# Editing a minibinder against a 2Fe-2S ferredoxin domain

The site on this alphaproteobacterial 2Fe-2S ferredoxin-type domain posed a mixed chemical problem. It consisted of loops in which hydrophobic side chains lay beside exposed backbone and acidic residues, so a binder had to cover nonpolar surface while accommodating polar groups.

Target sequence: MTDLAVPEANVHSEAFGPAAMKAEPAVGPVAAPSSPAVTPAATTITFSTSGKSAPLQLDETVLDAADAAGVNIPSSCRSGICGMCTTHLQQGEVTMAVEDGLDPADKAKGFILACQAKTTGGPLVVEA

Starting 86-residue minibinder: SLRNMIRIYKSMLDYYTREMLFYRAEVKRILRKEGLSVERFKKGVPLSVSAIKSKRGRYYLREYLKAKREHRILRKKYFELMRLAN

The predicted pose of the binder on its target:
Amino acid sequence: MTDLAVPEANVHSEAFGPAAMKAEPAVGPVAAPSSPAVTPAATTITFSTSGKSAPLQLDETVLDAADAAGVNIPSSCRSGICGMCTTHLQQGEVTMAVEDGLDPADKAKGFILACQAKTTGGPLVVEA
Amino acid sequence: SLRNMIRIYKSMLDYYTREMLFYRAEVKRILRKEGLSVERFKKGVPLSVSAIKSKRGRYYLREYLKAKREHRILRKKYFELMRLAN
Repeated sequence: MTDLAVPEANVHSEAFGPAAMKAEPAVGPVAAPSSPAVTPAATTITFSTSGKSAPLQLDETVLDAADAAGVNIPSSCRSGICGMCTTHLQQGEVTMAVEDGLDPADKAKGFILACQAKTTGGPLVVEA
Repeated sequence: SLRNMIRIYKSMLDYYTREMLFYRAEVKRILRKEGLSVERFKKGVPLSVSAIKSKRGRYYLREYLKAKREHRILRKKYFELMRLAN
């Protein structure tokens, strides 16, 4: 007689409606929501050539994240003017406050200035 | 040698970076003085030299565009050399 290690115990242990199993006392606010300082808006960046990944803050440039991750992206002015930090964005969306150093043709091909580029909120993949 | 060439190109790039920064700042000052849009200039909207009234402003814009063009040419070669060195 073999005991039925029924997958059911692992698969069907959920009740209808998530609240039924979790008498979660609307606890989201364990502290009063008056503690706003804390939800750091973060996502990830992947450097596809080096194979490294790192957290990426919404206010952080691609170049800063690369420096912190030990990924070498060339730079000079770090002000968006000279173009030394031009990098291919393979996935995601960015904003750039200064675009002087980025040729229109390169921008059309998906290149960015790493020293200026910040995520719009999603994960990024850059060729570096 | 390849390392010497890389060093020479980097030095030339540093020179044109300083020129770009200087002339860009002067162009922005002139645009404000003449009531022209600094924000369009920062976004790379083409700015005709003839749109600037002052002779000094036209000089600064020409020099900025020249330095920008030279820097673009040199950095493409610089990155090619860097790939060969790696």

All structures and binding effects here were computed, and none was tested experimentally.

Initially, binder helix 1 lay against target Ile81, Cys82 and Met84 and reached Asp100. Helix 3 also covered Met84 and made polar contacts with Cys82, Asp100, Gly101 and Asp103. Each design was built on and compared with the reference, the best binder up to that point.

## 1. T17K/R75L

The pair T17K/R75L, in helices 1 and 3, gave a poorer predicted binder, with no reliable placement on the target. Binder Thr17 had rested on target Cys82, while binder Arg75 had hydrogen-bonded to the target backbone at Cys82 and Gly101. Leucine cannot supply those bonds, and lysine may have crowded Cys82, but the effects were not separated.

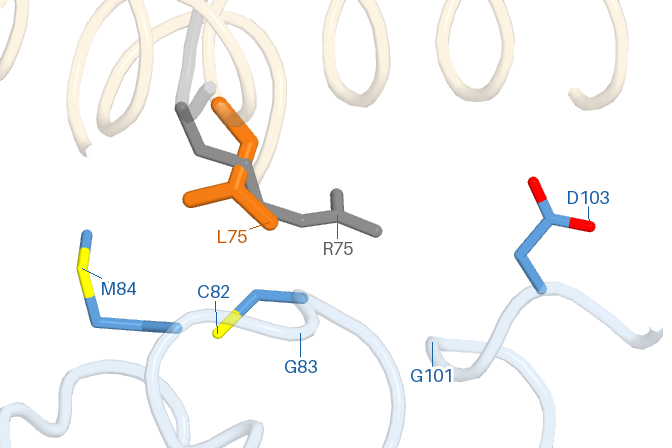
R75L near target Cys82, Met84 and Asp103, with the old side chain gray, the new one orange and target residues blue. The close-ups each come from a single predicted structure, whose polar contacts are dashed; only those that persist from model to model count as bonds in the text.

## 2. L13F

L13F in helix 1 left predicted binding about unchanged, and the reference stood. The ring reached target Cys82 as well as Met84, which leucine already touched. However, the binder shifted, gaining polar contacts while its Phe79 left target Pro74, so gains and losses may have balanced.

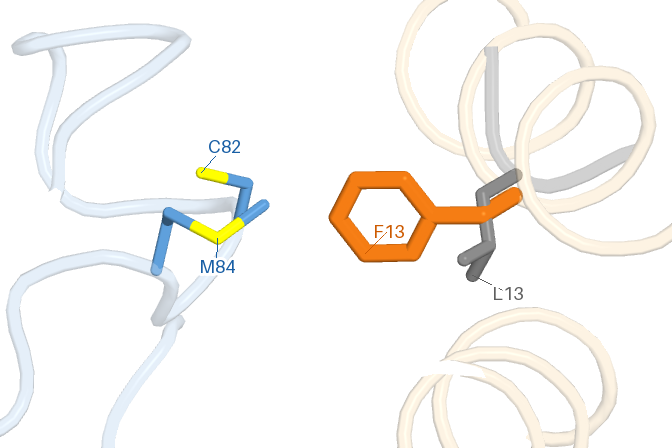
L13F beside target Cys82 and Met84, with the old binder overlaid on the new pose.

## 3. H71W

With H71W in helix 3, predicted binding was far weaker. Histidine had fitted against target Cys82 and Met84 and hydrogen-bonded to the Cys82 backbone. The variant found no dependable pose, suggesting that the larger indole could not occupy this space.

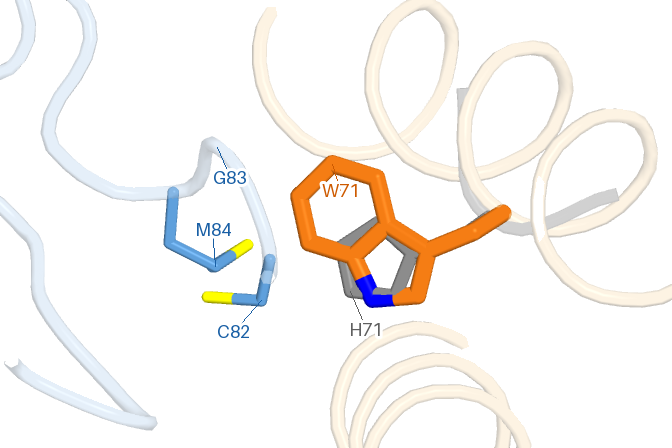
H71W beside target Cys82, Gly83 and Met84, with the variant overlaid on the earlier pose.

## 4. T17V/I30Y

T17V/I30Y, both in helix 1, outperformed the reference in silico and replaced it. Threonine had sat against target Cys82, whereas valine grazed Ser76, Cys77, Ile81 and Cys82. Position 30 made no consistent contact before or after. A methyl in place of a hydroxyl plausibly suited this largely nonpolar patch, though the pairing left the credit uncertain.

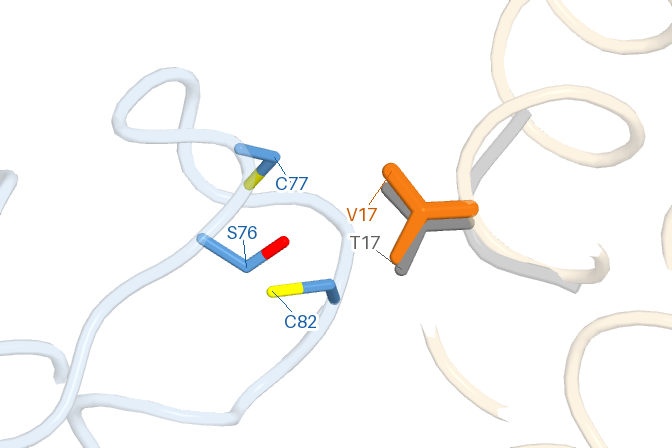
T17V beside target Ser76, Cys77 and Cys82.

## 5. K43E/R75M

The calculation strongly disfavored K43E/R75M, in helices 2 and 3. In the reference, binder Lys43 hydrogen-bonded to the target's Met96 backbone and touched Ala97, while binder Arg75 bonded to the Cys82 backbone. Neither replacement side chain could donate such a bond, and no convincing complex emerged. Either edit could have been responsible.

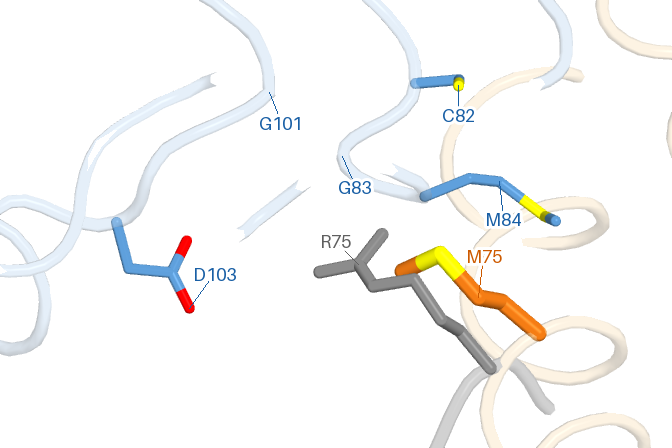
R75M near target Cys82, Gly83, Met84, Gly101 and Asp103.

## 6. K42I

K42I in helix 2 was predicted to weaken binding. Isoleucine leaned on target Val98, but the position lost its main-chain hydrogen bond with Glu99. Branching near the backbone may have disturbed that pairing, and the edit also removed a positive charge near an acidic loop.

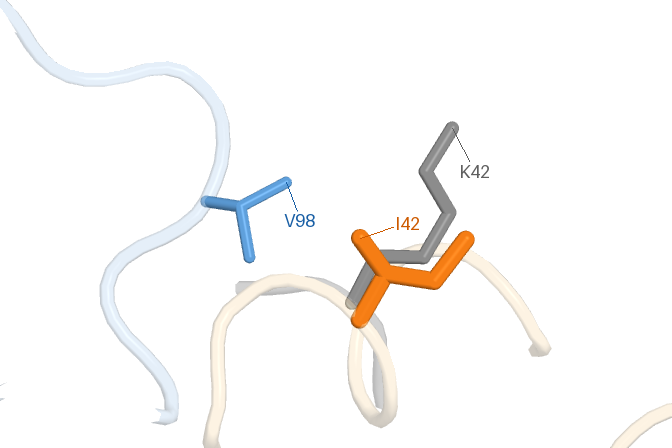
K42I beside target Val98, with the old binder overlaid on the new pose.

## 7. R56E

R56E in helix 3 made no appreciable difference to predicted binding and was not kept. Neither side chain engaged the target consistently, which probably explained why a charge reversal was tolerated.

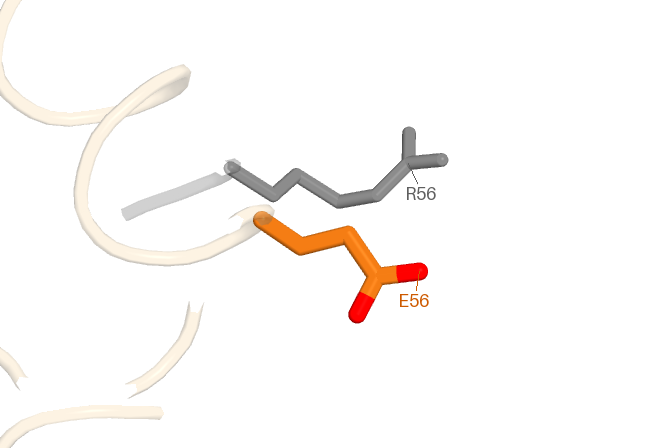
R56E, with no target residue near enough to show.

## 8. K43E

On its own, K43E in helix 2 produced a much poorer predicted binder. The contacts with target Met96 and Ala97 disappeared, and glutamate only brushed Glu99 and Asp100, which likely repelled it. Binder Lys42 also lost its main-chain bond to Glu99. This edit alone thus sufficed for a loss like that of design 5.

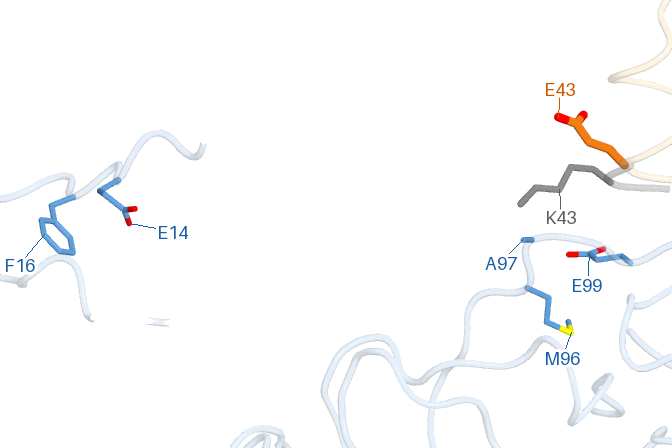
K43E near target Met96, Ala97 and Glu99.

## 9. L13V

L13V in helix 1 underperformed in silico. Valine still touched target Met84, but the binder moved and its polar contacts rearranged. Since phenylalanine had been tolerated, the position may need at least leucine's reach.

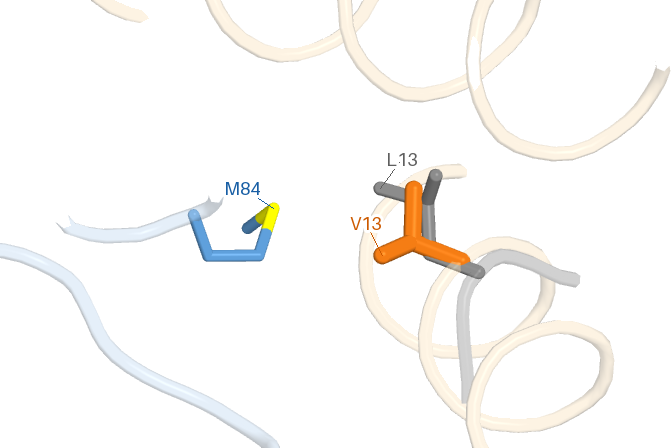
L13V beside target Met84.

## 10. F79I

Predicted binding was weaker with F79I in helix 3. Phenylalanine had covered target Pro74 and Met84, whereas isoleucine held no lasting contact, and binder His71 also came away from Met84. The shorter side chain apparently could not span the gap.

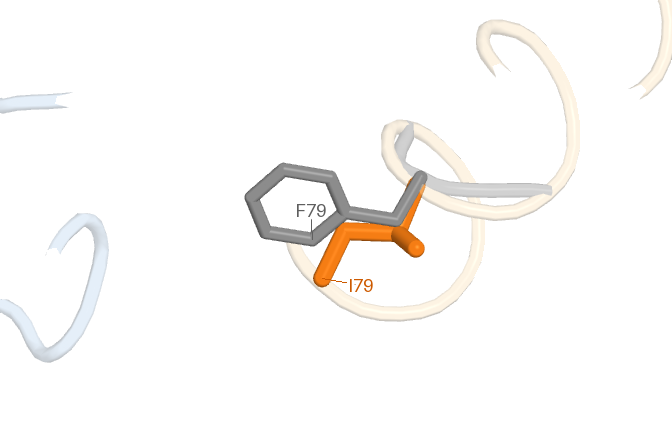
F79I, with the old binder overlaid on the new pose and no target residue within drawing range.

## 11. R24P

R24P in helix 1 was heavily disfavored by the calculation. Arginine had lain against target Ile81 and formed a salt bridge with Asp100, while the proline variant could not be placed reliably. Proline lacks a backbone NH and probably distorted the helix, so the lost bridge need not have been the cause.

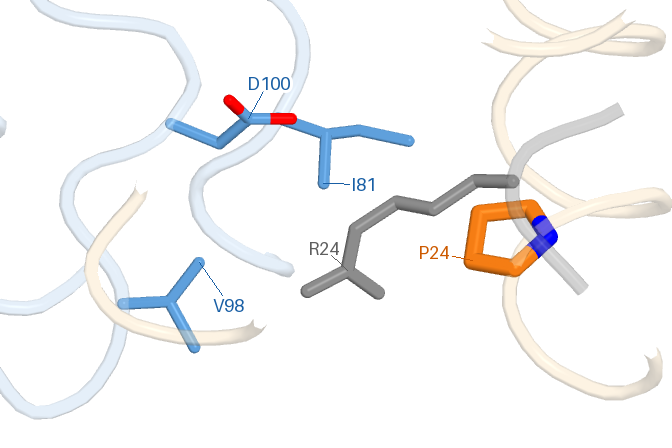
R24P near target Ile81, Val98 and Asp100.

## 12. E26K

E26K in helix 1 gave a better predicted binder, which became the reference. Neither residue made a persistent target contact, so the contacts did not explain the gain. Long-range attraction to the acidic target was one possibility.

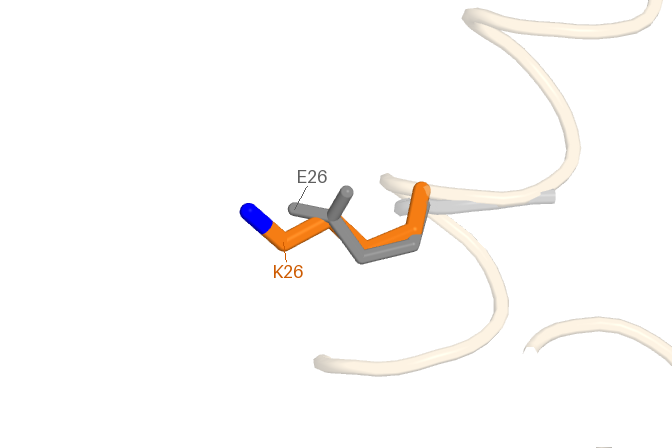
E26K, with no target residue near enough to show.

## 13. R72K/F79V

R72K/F79V, both in helix 3, was predicted to weaken binding greatly. Lysine preserved arginine's salt bridge with target Asp103, but valine gave up Pro74 and Met84, and binder His71 again left Met84. The resemblance to F79I pointed toward position 79, although R72K may have contributed.

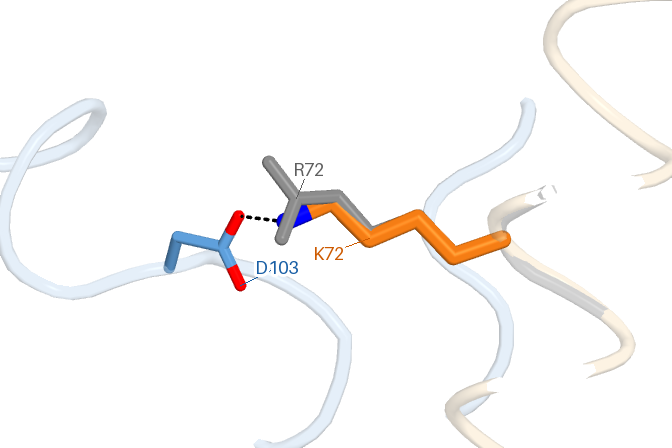
R72K beside target Asp103, with the old binder overlaid on the new pose.

## 14. R24N

With R24N in helix 1, predicted binding was much stronger, and the edit was carried forward. Asparagine stayed against target Ile81 but gave up the Asp100 salt bridge, while binder Lys68 now pressed against Asp100. A smaller, neutral residue may have relieved crowding around that aspartate. The bridge was evidently dispensable, supporting helix distortion as the explanation for R24P.

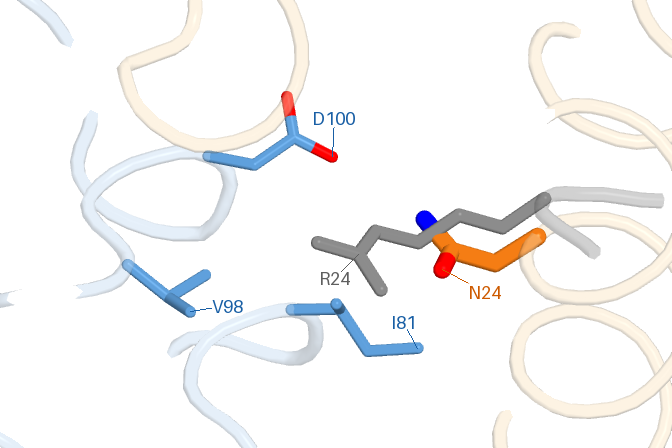
R24N near target Ile81, Val98 and Asp100.

## 15. R75F

R75F in helix 3 underperformed the reference by a wide margin in silico. Phenylalanine retained contact with target Met84 but lost Gly83, the Cys82 backbone bond and a salt bridge with Asp103. The binder shifted, and its Tyr64 left Asp100. Consistent with the paired leucine and methionine edits, hydrophobic bulk seemed unable to replace arginine's polar interactions.

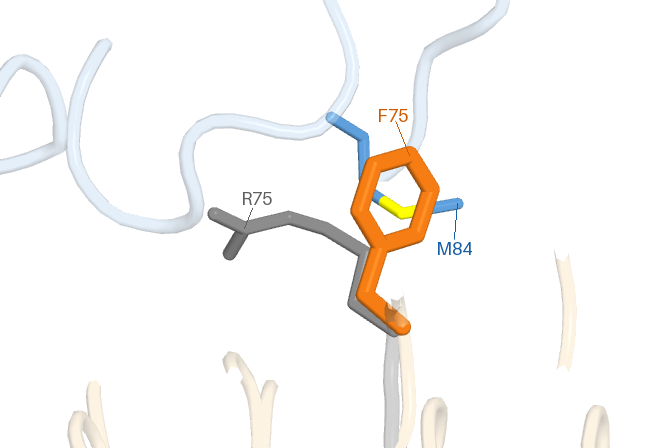
R75F beside target Met84, with the old binder overlaid on the new pose.

## 16. Y64F

The calculation disfavored Y64F in helix 3. Without its hydroxyl, the ring lost the hydrogen bond and packing with target Asp100 and settled against Ile81. Binder Asn24 picked up a bond to Asp100, but binder Lys43 lost a salt bridge with Glu99. The hydroxyl probably helped hold the acidic loop against the binder.

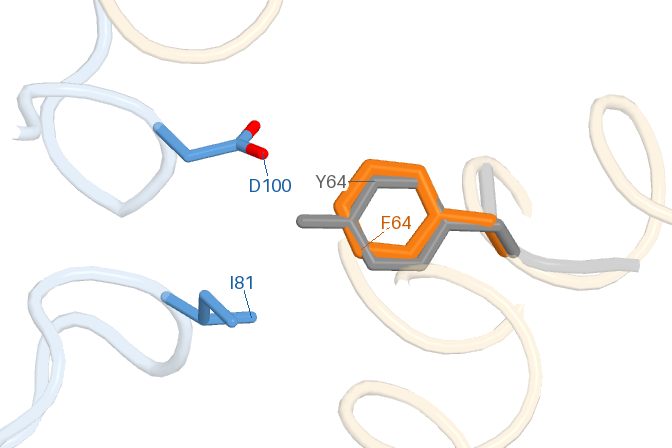
Y64F near target Ile81 and Asp100, with the old binder overlaid on the new pose.

## 17. F79Y

F79Y in helix 3 yielded a poorer predicted binder. Tyrosine kept target Pro74 but exchanged packing against Met84 for a hydrogen bond to its backbone, and helix 1 contacts rearranged. Together with the isoleucine and valine variants, this suggested that the position suited a large, entirely nonpolar ring.

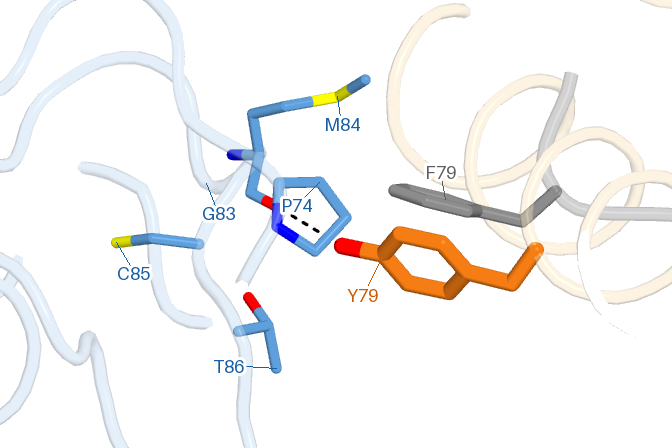
F79Y near target Pro74, Gly83, Met84, Cys85 and Thr86.

## 18. V17T

V17T, restoring the original helix 1 residue, was predicted to weaken binding. Valine had touched target Cys77 and Cys82, while threonine kept only Cys82, and binder Tyr64 and Lys68 lost packing against Asp100. This reversal isolated a benefit of valine in this background, plausibly from its nonpolar fit against the cysteines.

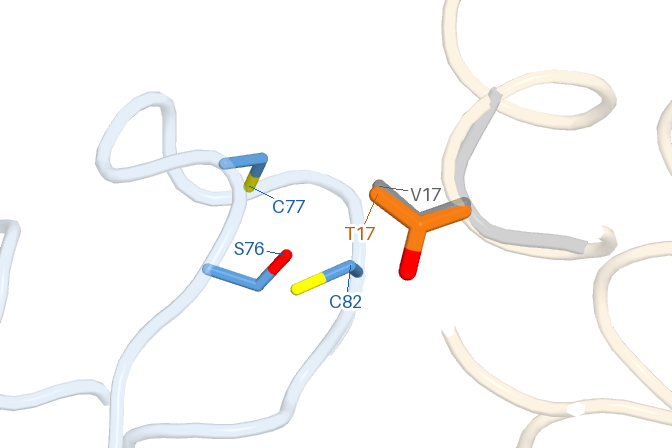
V17T near target Ser76, Cys77 and Cys82, with the old binder overlaid on the new pose.

## The resulting binder

Design 14 was the best overall, carrying T17V/R24N/E26K/I30Y. It was a far better predicted binder than the starting design, with a confidently modeled interface.

Final sequence: SLRNMIRIYKSMLDYYVREMLFYNAKVKRYLRKEGLSVERFKKGVPLSVSAIKSKRGRYYLREYLKAKREHRILRKKYFELMRLAN

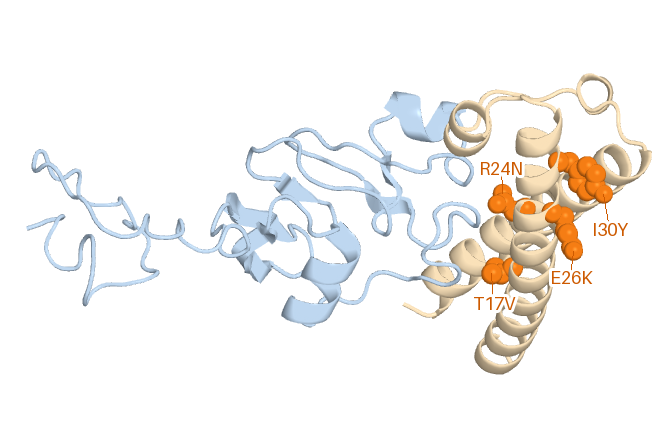
The final complex, with the target pale blue, the binder pale orange and side chains that differ from the start as orange spheres.

## What the target wanted

The predictions favored well-fitted nonpolar side chains on the cysteine-rich loop: binder Val17 against target Cys77 and Cys82, Leu13 or phenylalanine against Met84, and Phe79 across Pro74 and Met84. Binder Met20, Leu21 and Tyr78 added packing but were never varied. At position 24, beside target Ile81, asparagine was preferred to arginine.

They also favored specific polar partners. Binder His71 and Arg75 bonded to the target's Cys82 backbone, Arg72 and Arg75 paired with Asp103, and Tyr64 and Lys68 held Asp100. Binder Lys42 and Lys43 engaged the loop from target Met96 to Asp100. Away from the interface, Lys26 was favored for unclear reasons, while Tyr30 was never assessed alone.

The calculations argued against an acid at binder position 43, isoleucine at 42, proline at 24, tryptophan at 71 and hydrophobic replacements at 75. They likewise disfavored shortening positions 13 or 79, placing a hydroxyl at 17 or 79, and removing the hydroxyl at 64.